# Mutating a minibinder against a lumazine-binding protein

A lone tyrosine stands among small alanines on the first helix of the target, a lumazine-binding protein from Pseudomonadota (possibly a single domain of it). This helix, the start of the chain and a nearby strand make up most of the binding site.

Target sequence: MSTAYAELAAAMQLYFDGFYEGDVGTLKRVFHPCCHLISGTGGTLADEDMEAVYARIAARTNPARTGQARYDRILSIHLSGPETALVTCRIGIEPKLFTDYLNFVKLDGRWQIVSKVYSWVLIEDAAGALPAATAQAAE

Starting binder, 83 residues: GKIKESSKDEFISVLKEKVPEDAKLEVIEENGMLTALVEAKNYNLAAILQQGGEVFVVLEKPDGTDNVTIALDQLDEYIKKVN

In silico complex, binder last:
């Protein structure tokens, strides 16, 4: 049995924590510099390179500072060989709930995201599909 | 997923009830994620315990092909299909 599933789950915890805390240093451990974040939600193309993504995250109030609930969830992991994977997940940055399609490669012993395509809905519109929200202190 | 936020022991216990007694089981904990890797005669699986107690499972053939992601409560049905 490949250990890649455990490695990818561990990488996803960095992904979840990095967005929740607004921690660019943590996110750089999981994103490859070549990655773009791309979305067509609402019929308008969003396309950001990692420099733009990190600048935006560093400039905003992160979810942890306002005590937002966590919506983090790995939905699937699909491996192709020892170095290629698709991970799908949920993450919440209020008021939006994101569904992310993350293409990973393993380079130099590290799983890194080289492509992110995502969609989003308002959390209020998805309430019946969400895990129980927690507004408890960051653990 | 039915596993509460409780413990590694409960996660392992639930998995052992669902997999053959002679299956190889390895548990890996990293970055707060708990993953069980199971090698059985007719399948392999990875079960991942997420925060909030939800578990998902990746099930594959012994040679690592044909993987599918399912919920823990669907595992019994899928194991029957590969046996």
């Amino acid at each position: 049995m490949s250990t890649a599933y455990a490695e990818l789950a561990a990488a996803m915890q960095l992904y979840f924590d990095g967005f929740y805390e607004g921690d660019v240093g943590t996110l750089k451990r999981v994103f490859h510099p070549c990655c773009h974040l791309i979305s067509g939600t609402g019929g308008t193309l969003a396309d950001e390179d990692m420099e733009a993504v990190y600048a935006r995250i560093a400039a905003r109030t992160n979810p942890a500072r306002t005590g937002q609930a966590r919506y983090d969830r790995i939905l699937s992991i699909h491996l192709s060989g020892p170095e290629t994977a698709l991970v799908t997940c949920r993450i919440g940055i209020e008021p939006k709930l994101f569904t992310d399609y993350l293409n990973f490669v393993k380079l130099d012993g590290r799983w890194q995201i080289v492509s992110k395509v995502y969609s989003w809905v308002l959390i209020e519109d998805a309430a019946g599909a969400l895990p129980a929200a927690t507004a408890q202190a960051a653990e | 997923g039915k596993i509460k936020e409780s413990s590694k022991d409960e996660f392992i216990s639930v998995l052992k009830e669902k997999v053959p007694e002679d299956a190889k089981l390895e548990v890996i904990e990293e970055n707060g994620m708990l993953t069980a890797l199971v090698e059985a005669k007719n399948y392999n699986l990875a079960a991942i315990l997420q925060q909030g107690g939800e578990v998902f499972v990746v099930l594959e053939k012994p040679d690592g092909t044909d993987n599918v992601t399912i919920a823990l409560d669907q595992l019994d049905e899928y194991i029957k299909k590969v046996n």

The binder faces the site with a five-stranded sheet. All structures and binding changes here come from computational prediction, and none is measured at the bench. Each mutant is made from the baseline, the best design so far, and compared with it.

## p.Thr35Phe

Binder Thr35, on the second strand, rests against target Ala6. Should p.Thr35Phe be made, recognition of the target is predicted to deteriorate sharply. No reliable bound arrangement emerges, perhaps because a phenyl ring cannot fit where the sheet meets the helix. The baseline stands.

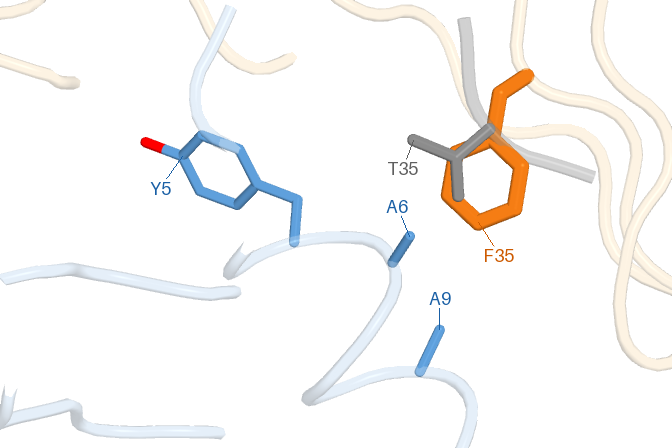
The p.Thr35Phe site, with the old side chain gray, the new one orange, and target Tyr5, Ala6 and Ala9 blue. Each close-up shows one of several predicted models, with close polar atoms joined by dashes; the text goes by what most predictions agree on, which may be fewer bonds.

## p.Met33Trp/p.Ala46Lys

Binder Met33 touches target Ala9 and Gln13, while binder Ala46 meets target Tyr5. This pair within the binding region strongly disfavors predicted binding and is dropped. The mutant cannot be placed with confidence. A bulky indole or a partly buried lysine charge could each be responsible.

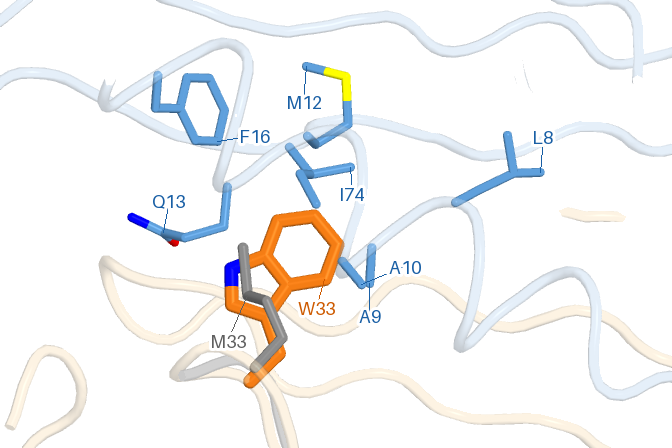
The p.Met33Trp site, laid onto the earlier design's pose, near target Ala9, Gln13, Phe16 and Ile74.

## p.Lys18Arg/p.Asn42Glu

Neither Lys18, in the binder's first helix, nor its loop residue Asn42 touches the target consistently. The variant behaves as a binder about equivalent to the baseline in the prediction and is not kept. Both new side chains also lack steady contacts, which probably explains the tolerance, although binder Ala46 now reaches target Met1.

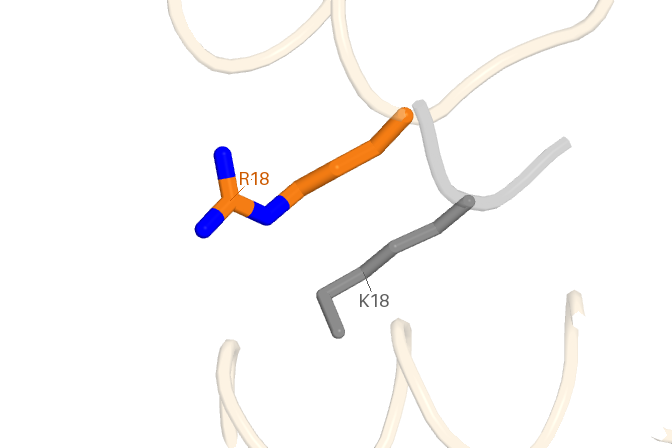
The p.Lys18Arg site, with no target residue close enough to draw.

## p.Ile79Leu

Ile79 sits in the binder's second helix, without a steady target contact. Introduced into the binder, p.Ile79Leu gives a computed affinity that is greatly improved, and this mutant becomes the baseline.

The leucine also stays off the interface. Elsewhere, binder Thr69 gains a hydrogen bond to the backbone of target Ile77, and binder Ile48 loosens from target Ala9. Moving the side-chain branch may adjust how the helix supports the sheet, but the contacts do not readily explain so large a gain.

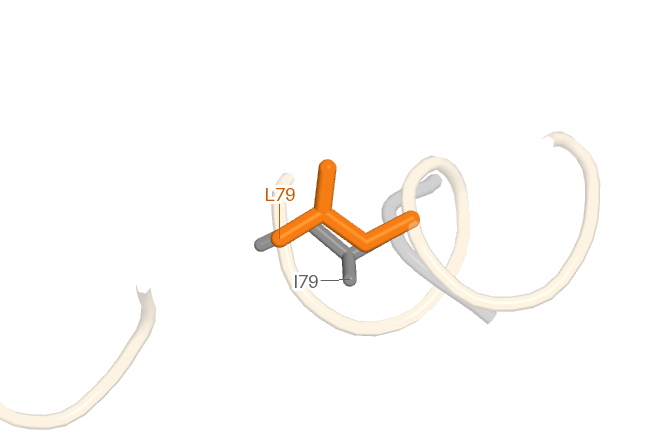
The p.Ile79Leu site, with no target residue within drawing range.

## p.Leu37Phe/p.Gln50Lys

Binder Leu37 lies against target Met1 and Thr3. Binder Gln50 touches target Ile74 and hydrogen-bonds to its backbone. Incorporating both mutations is expected to reduce affinity severely, so the baseline holds. No dependable complex is obtained. The rigid ring may crowd the target's first residues, or lysine may be a poor substitute for an amide that both donates and accepts hydrogen bonds.

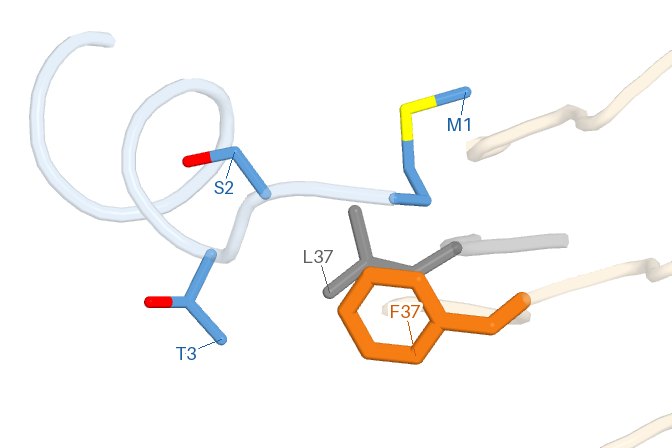
The p.Leu37Phe site beside target Met1, Ser2 and Thr3.

## p.Ile28Tyr

Binder Ile28, on the first strand, covers target Ala6. Should p.Ile28Tyr be made, modelled recognition will deteriorate, so isoleucine stays. Tyrosine still meets Ala6, but contacts shuffle elsewhere, and binder Asn67 loses its hydrogen bond to the backbone of target Leu79. The longer side chain may nudge the sheet out of position.

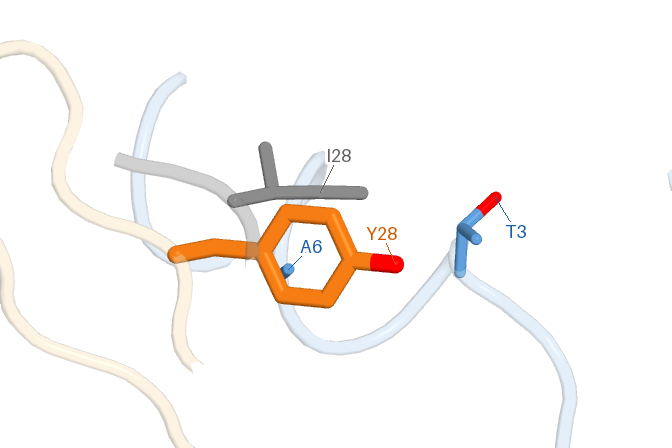
The p.Ile28Tyr site with target Thr3 and Ala6.

## p.Glu39Asp/p.Ile48Asp

Binder Glu39 leans on target Met1 and hydrogen-bonds to its backbone, while binder Ile48 only grazes target Ala9 and Ile77. Together in the binding region, these mutations heavily disfavor computed binding and are discarded.

Asp39 keeps the hydrogen bond but loses the packing, and Asp48 remains in marginal contact. A carboxylate beside nonpolar residues is plausibly costly, though its effect cannot be separated from the shortening at position 39.

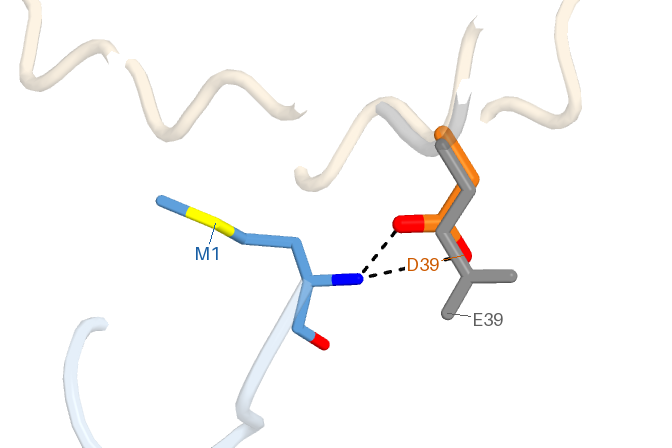
The p.Glu39Asp site next to target Met1.

## p.Gly1Met

Gly1 begins the binder chain and has no lasting target contact. Variant p.Gly1Met behaves as a badly compromised binder in the prediction, leaving the baseline unchanged. Methionine finds no steady partner either, and binder Met33 loses touch with target Phe16. These contacts do not explain the size of the drop.

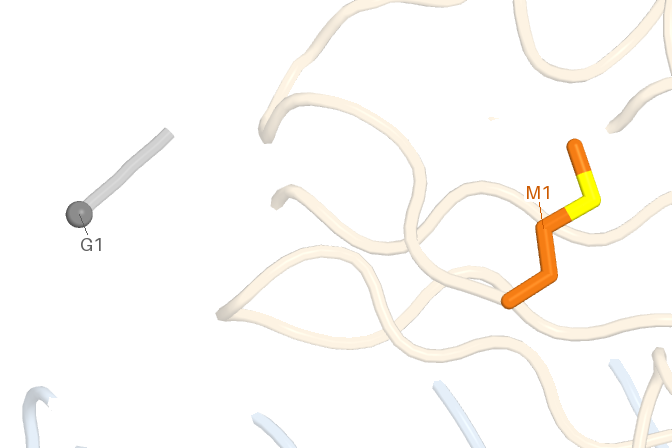
The p.Gly1Met site, with the old binder laid onto the new pose and no target residue near enough to draw.

## p.Leu37Tyr

Binder Leu37, on the second strand, contacts target Met1 and Thr3. Introduced alone, p.Leu37Tyr gives a predicted affinity that is severely compromised, and it is set aside.

Tyrosine touches target Met1, Ser2, Thr3, Tyr5 and Ala6, with hydrogen bonds to the backbones of Ser2, Thr3 and Ala6. The wider reach may reflect a ring forced into a tight space, a reminder that added contacts need not mean a better fit.

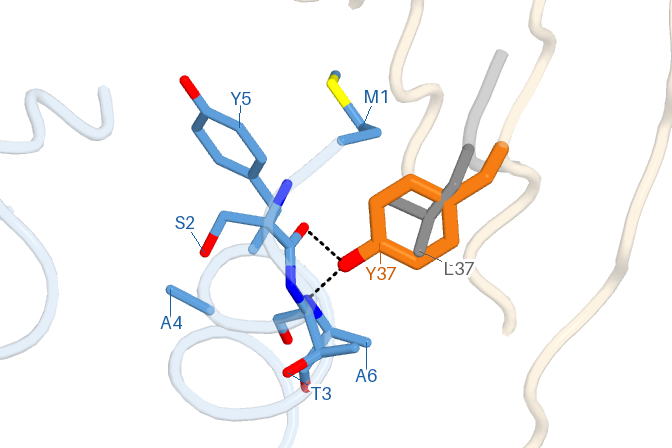
The p.Leu37Tyr site with target Met1 through Ala6.

## p.Thr35Ser

Binder Thr35 sits against Ala6 on the target helix. Incorporating p.Thr35Ser is predicted to reduce affinity, so threonine is retained. Serine keeps a hydroxyl but lacks the methyl group, and it scarcely reaches Ala6. Together with the phenylalanine result, this suggests a narrow size preference, perhaps reinforced by threonine's tendency to favor strands.

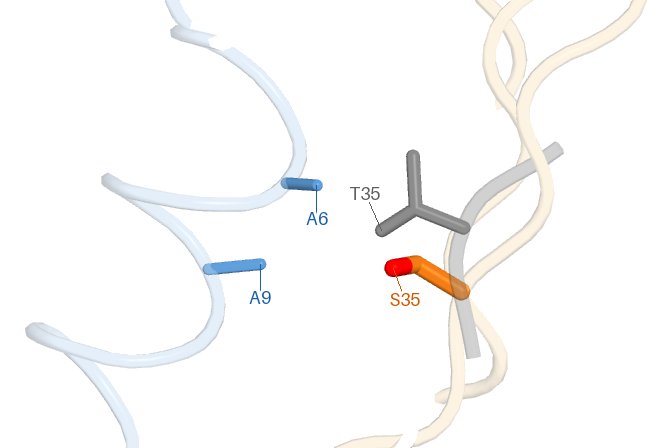
The p.Thr35Ser site facing target Ala6 and Ala9.

## p.Asn31Met/p.Asn67Met

Binder Asn31, in a loop, touches target Ala10 and Gln13 and hydrogen-bonds to the Ala10 backbone. Binder Asn67, on the fifth strand, bonds to the backbone of target Leu79. Should both become methionine, recognition is expected to deteriorate greatly, and neither change is kept.

Met31 rests on target Ala10, Gln13 and Leu14, and Met67 on target His78. Both hydrogen bonds disappear, as does the one from binder Thr69 to target Ile77. Nonpolar packing apparently cannot replace these polar anchors, though each mutation's share is unknown.

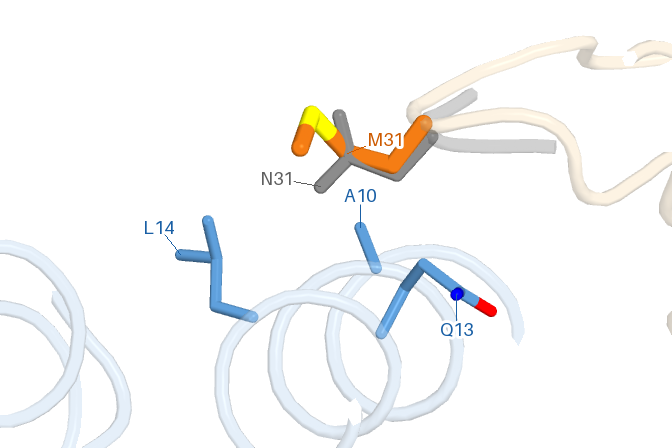
The p.Asn31Met site with target Ala10, Gln13 and Leu14.

## p.Met33Phe/p.Leu37Ile

On the binder's second strand, Met33 spans target Ala9, Gln13, Phe16 and Ile74, and Leu37 meets target Met1 and Thr3. This pair within the binding region strongly disfavors modelled binding and is dropped.

Phe33 misses Phe16, Ile37 misses Thr3, and binder Asn31 loses its hydrogen bond to target Ala10. Both replacements are still hydrophobic, so shape at one or both positions is the likely problem.

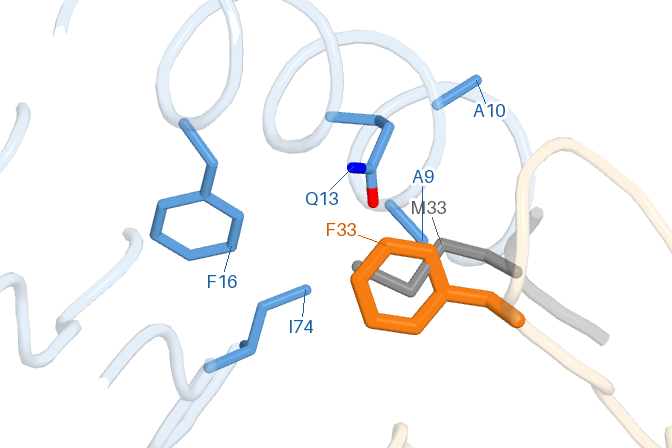
The p.Met33Phe site among target Ala9, Ala10, Gln13, Phe16 and Ile74.

## p.Gly1Met/p.Phe56Leu

Binder Gly1 has no steady partner, while Phe56, on the fourth strand, lies over target Ile74 and Ile77. The variant behaves as an improved binder in the prediction, and both mutations enter the baseline.

Binder Met1 merely brushes target Arg70. Leu56 settles along target Ile74, Leu75 and Ser76. Binder Asn67 now touches Ser76 and moves its backbone hydrogen bond from target Leu79 to Ile77. Because p.Gly1Met alone fares much worse on the same background, the gain likely comes from leucine, whose smaller side chain may seat more closely on the target strand.

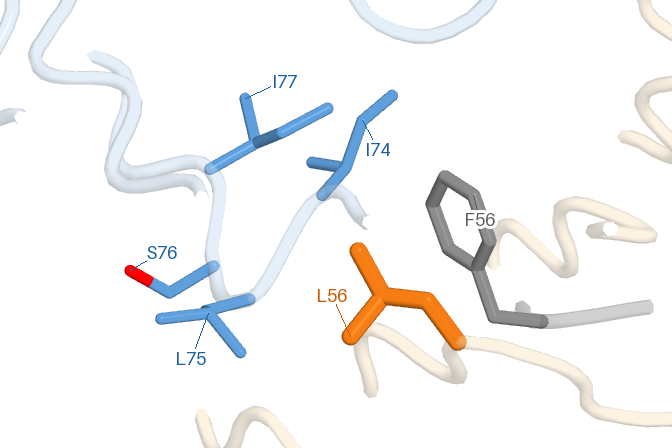
The p.Phe56Leu site along target Ile74, Leu75, Ser76 and Ile77.

## p.Met1Arg

The binder's Met1 makes only glancing contact with target Arg70. Introduced into the binder, p.Met1Arg gives a computed affinity that is essentially conserved, and the baseline stays. Arginine has no steady contact, suggesting that neither side chain contributes much directly. Some packing by binder Glu54 and Leu56 is lost without evident cost.

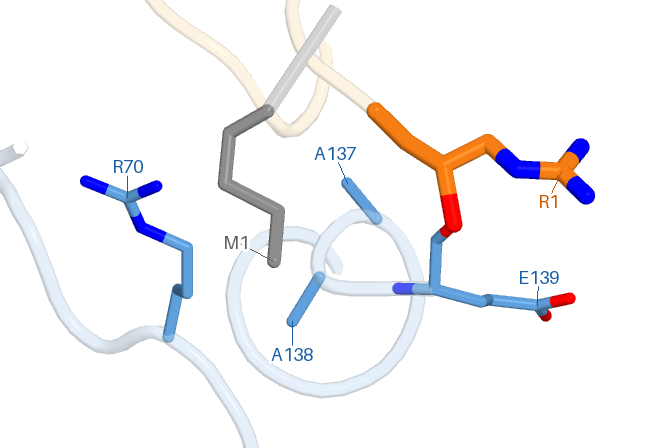
The p.Met1Arg site with target Arg70, Ala137, Ala138 and Glu139.

## p.Leu56Ile

Binder Leu56 contacts target Ile74, Leu75 and Ser76. Incorporating p.Leu56Ile is expected to reduce affinity, so leucine remains. Isoleucine reaches only Ile74, and the binder shifts, with its Asn67 now hydrogen-bonding to target Tyr5. As leucine outperforms both phenylalanine and its own isomer, branch position seems to matter as well as size.

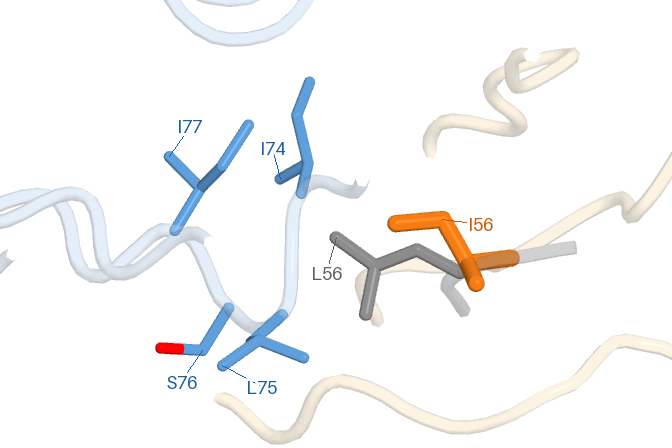
The p.Leu56Ile site beside target Ile74 through Ile77.

## p.Glu30Asp

Binder Glu30, on the first strand, touches target Ala10. Should p.Glu30Asp be made, predicted recognition will continue about unaltered, and the mutation is not carried forward. Aspartate preserves both charge and contact, so the extra length of glutamate appears unnecessary.

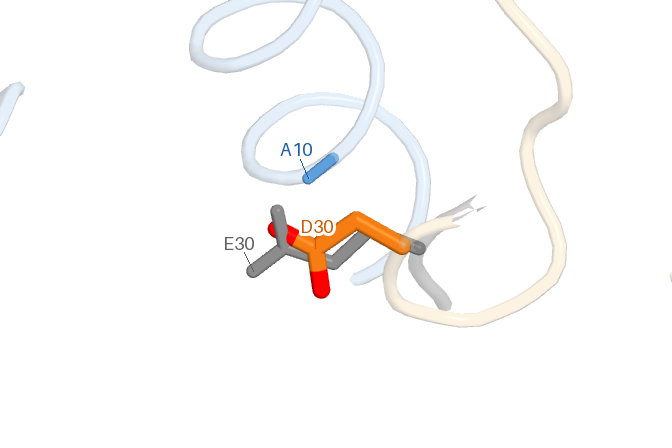
The p.Glu30Asp site near target Ala10.

## p.Ala46Leu/p.Glu54Gln

Binder Ala46, on the third strand, faces target Tyr5, and binder Glu54 lies against target Arg73 in a salt bridge. These mutations within the binding region greatly disfavor predicted binding, and the baseline holds.

Gln54 still touches Arg73 but has no charge to pair with it. Leu46 still meets Tyr5, while binder Ile28 and Thr35 both leave target Ala6. The larger residue may prop the sheet off the helix, the lost salt bridge may matter, or both.

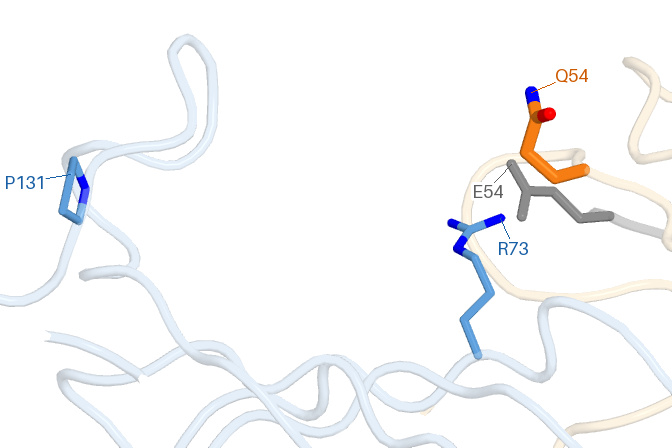
The p.Glu54Gln site with target Arg73 and Pro131.

## p.Gln51Tyr

Binder Gln51, on the third strand, has no persistent target contact. Variant p.Gln51Tyr behaves in the prediction as a binder roughly equivalent to the baseline and is not adopted. Tyrosine also lacks a steady partner, probably because this position points away from the binding face.

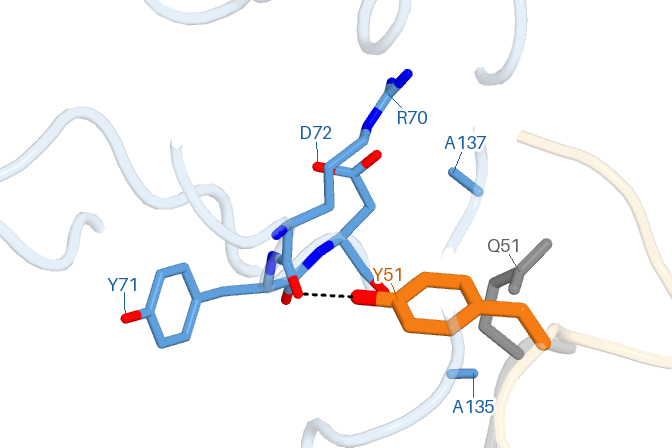
The p.Gln51Tyr site with target Arg70, Tyr71, Asp72, Ala135 and Ala137.

## The resulting design and the target's preferences

The best design overall is p.Gly1Met/p.Phe56Leu/p.Ile79Leu. It is predicted to bind far better than the starting binder, with a confidently modelled interface.

Final sequence: MKIKESSKDEFISVLKEKVPEDAKLEVIEENGMLTALVEAKNYNLAAILQQGGEVLVVLEKPDGTDNVTIALDQLDEYLKKVN

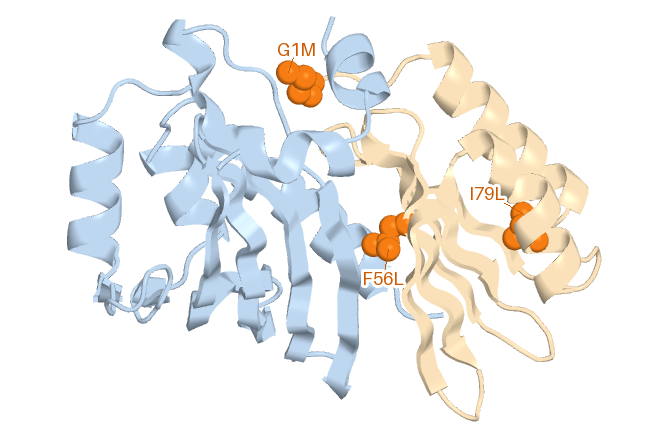
The whole final complex, with the target pale blue, the binder pale orange and side chains that differ from the start as orange spheres.

Against the target helix, the predictions favor a closely fitting sheet of modest side chains. Binder Ile28 and Thr35 cover target Ala6, binder Met33 and Ile48 cover target Ala9, and binder Leu37 meets target Met1 and Thr3. Target Tyr5 rests against binder Ala46 and Val58 and hydrogen-bonds to binder Glu60. Along the target strand, leucine is the preferred residue of those tried at binder position 56. Leucine is also favored at binder position 79, away from the interface.

Polar side chains surround this packing. Binder Asn31, Glu39, Gln50 and Asn67 hydrogen-bond to the backbones of target Ala10, Met1, Ile74 and Ile77, respectively, and binder Glu54 pairs with target Arg73. The predictions favor keeping them, although that evidence comes from double mutants, as it does for binder positions 33, 46 and 48. Binder positions 18, 30, 42 and 51 tolerate the changes tried.

The predictions argue against aromatic rings at binder positions 28, 35 and 37, against trimming Thr35 to serine and, less certainly, against new charges within the nonpolar face. They favor side chains that match the target's shape over larger ones that simply touch more of it.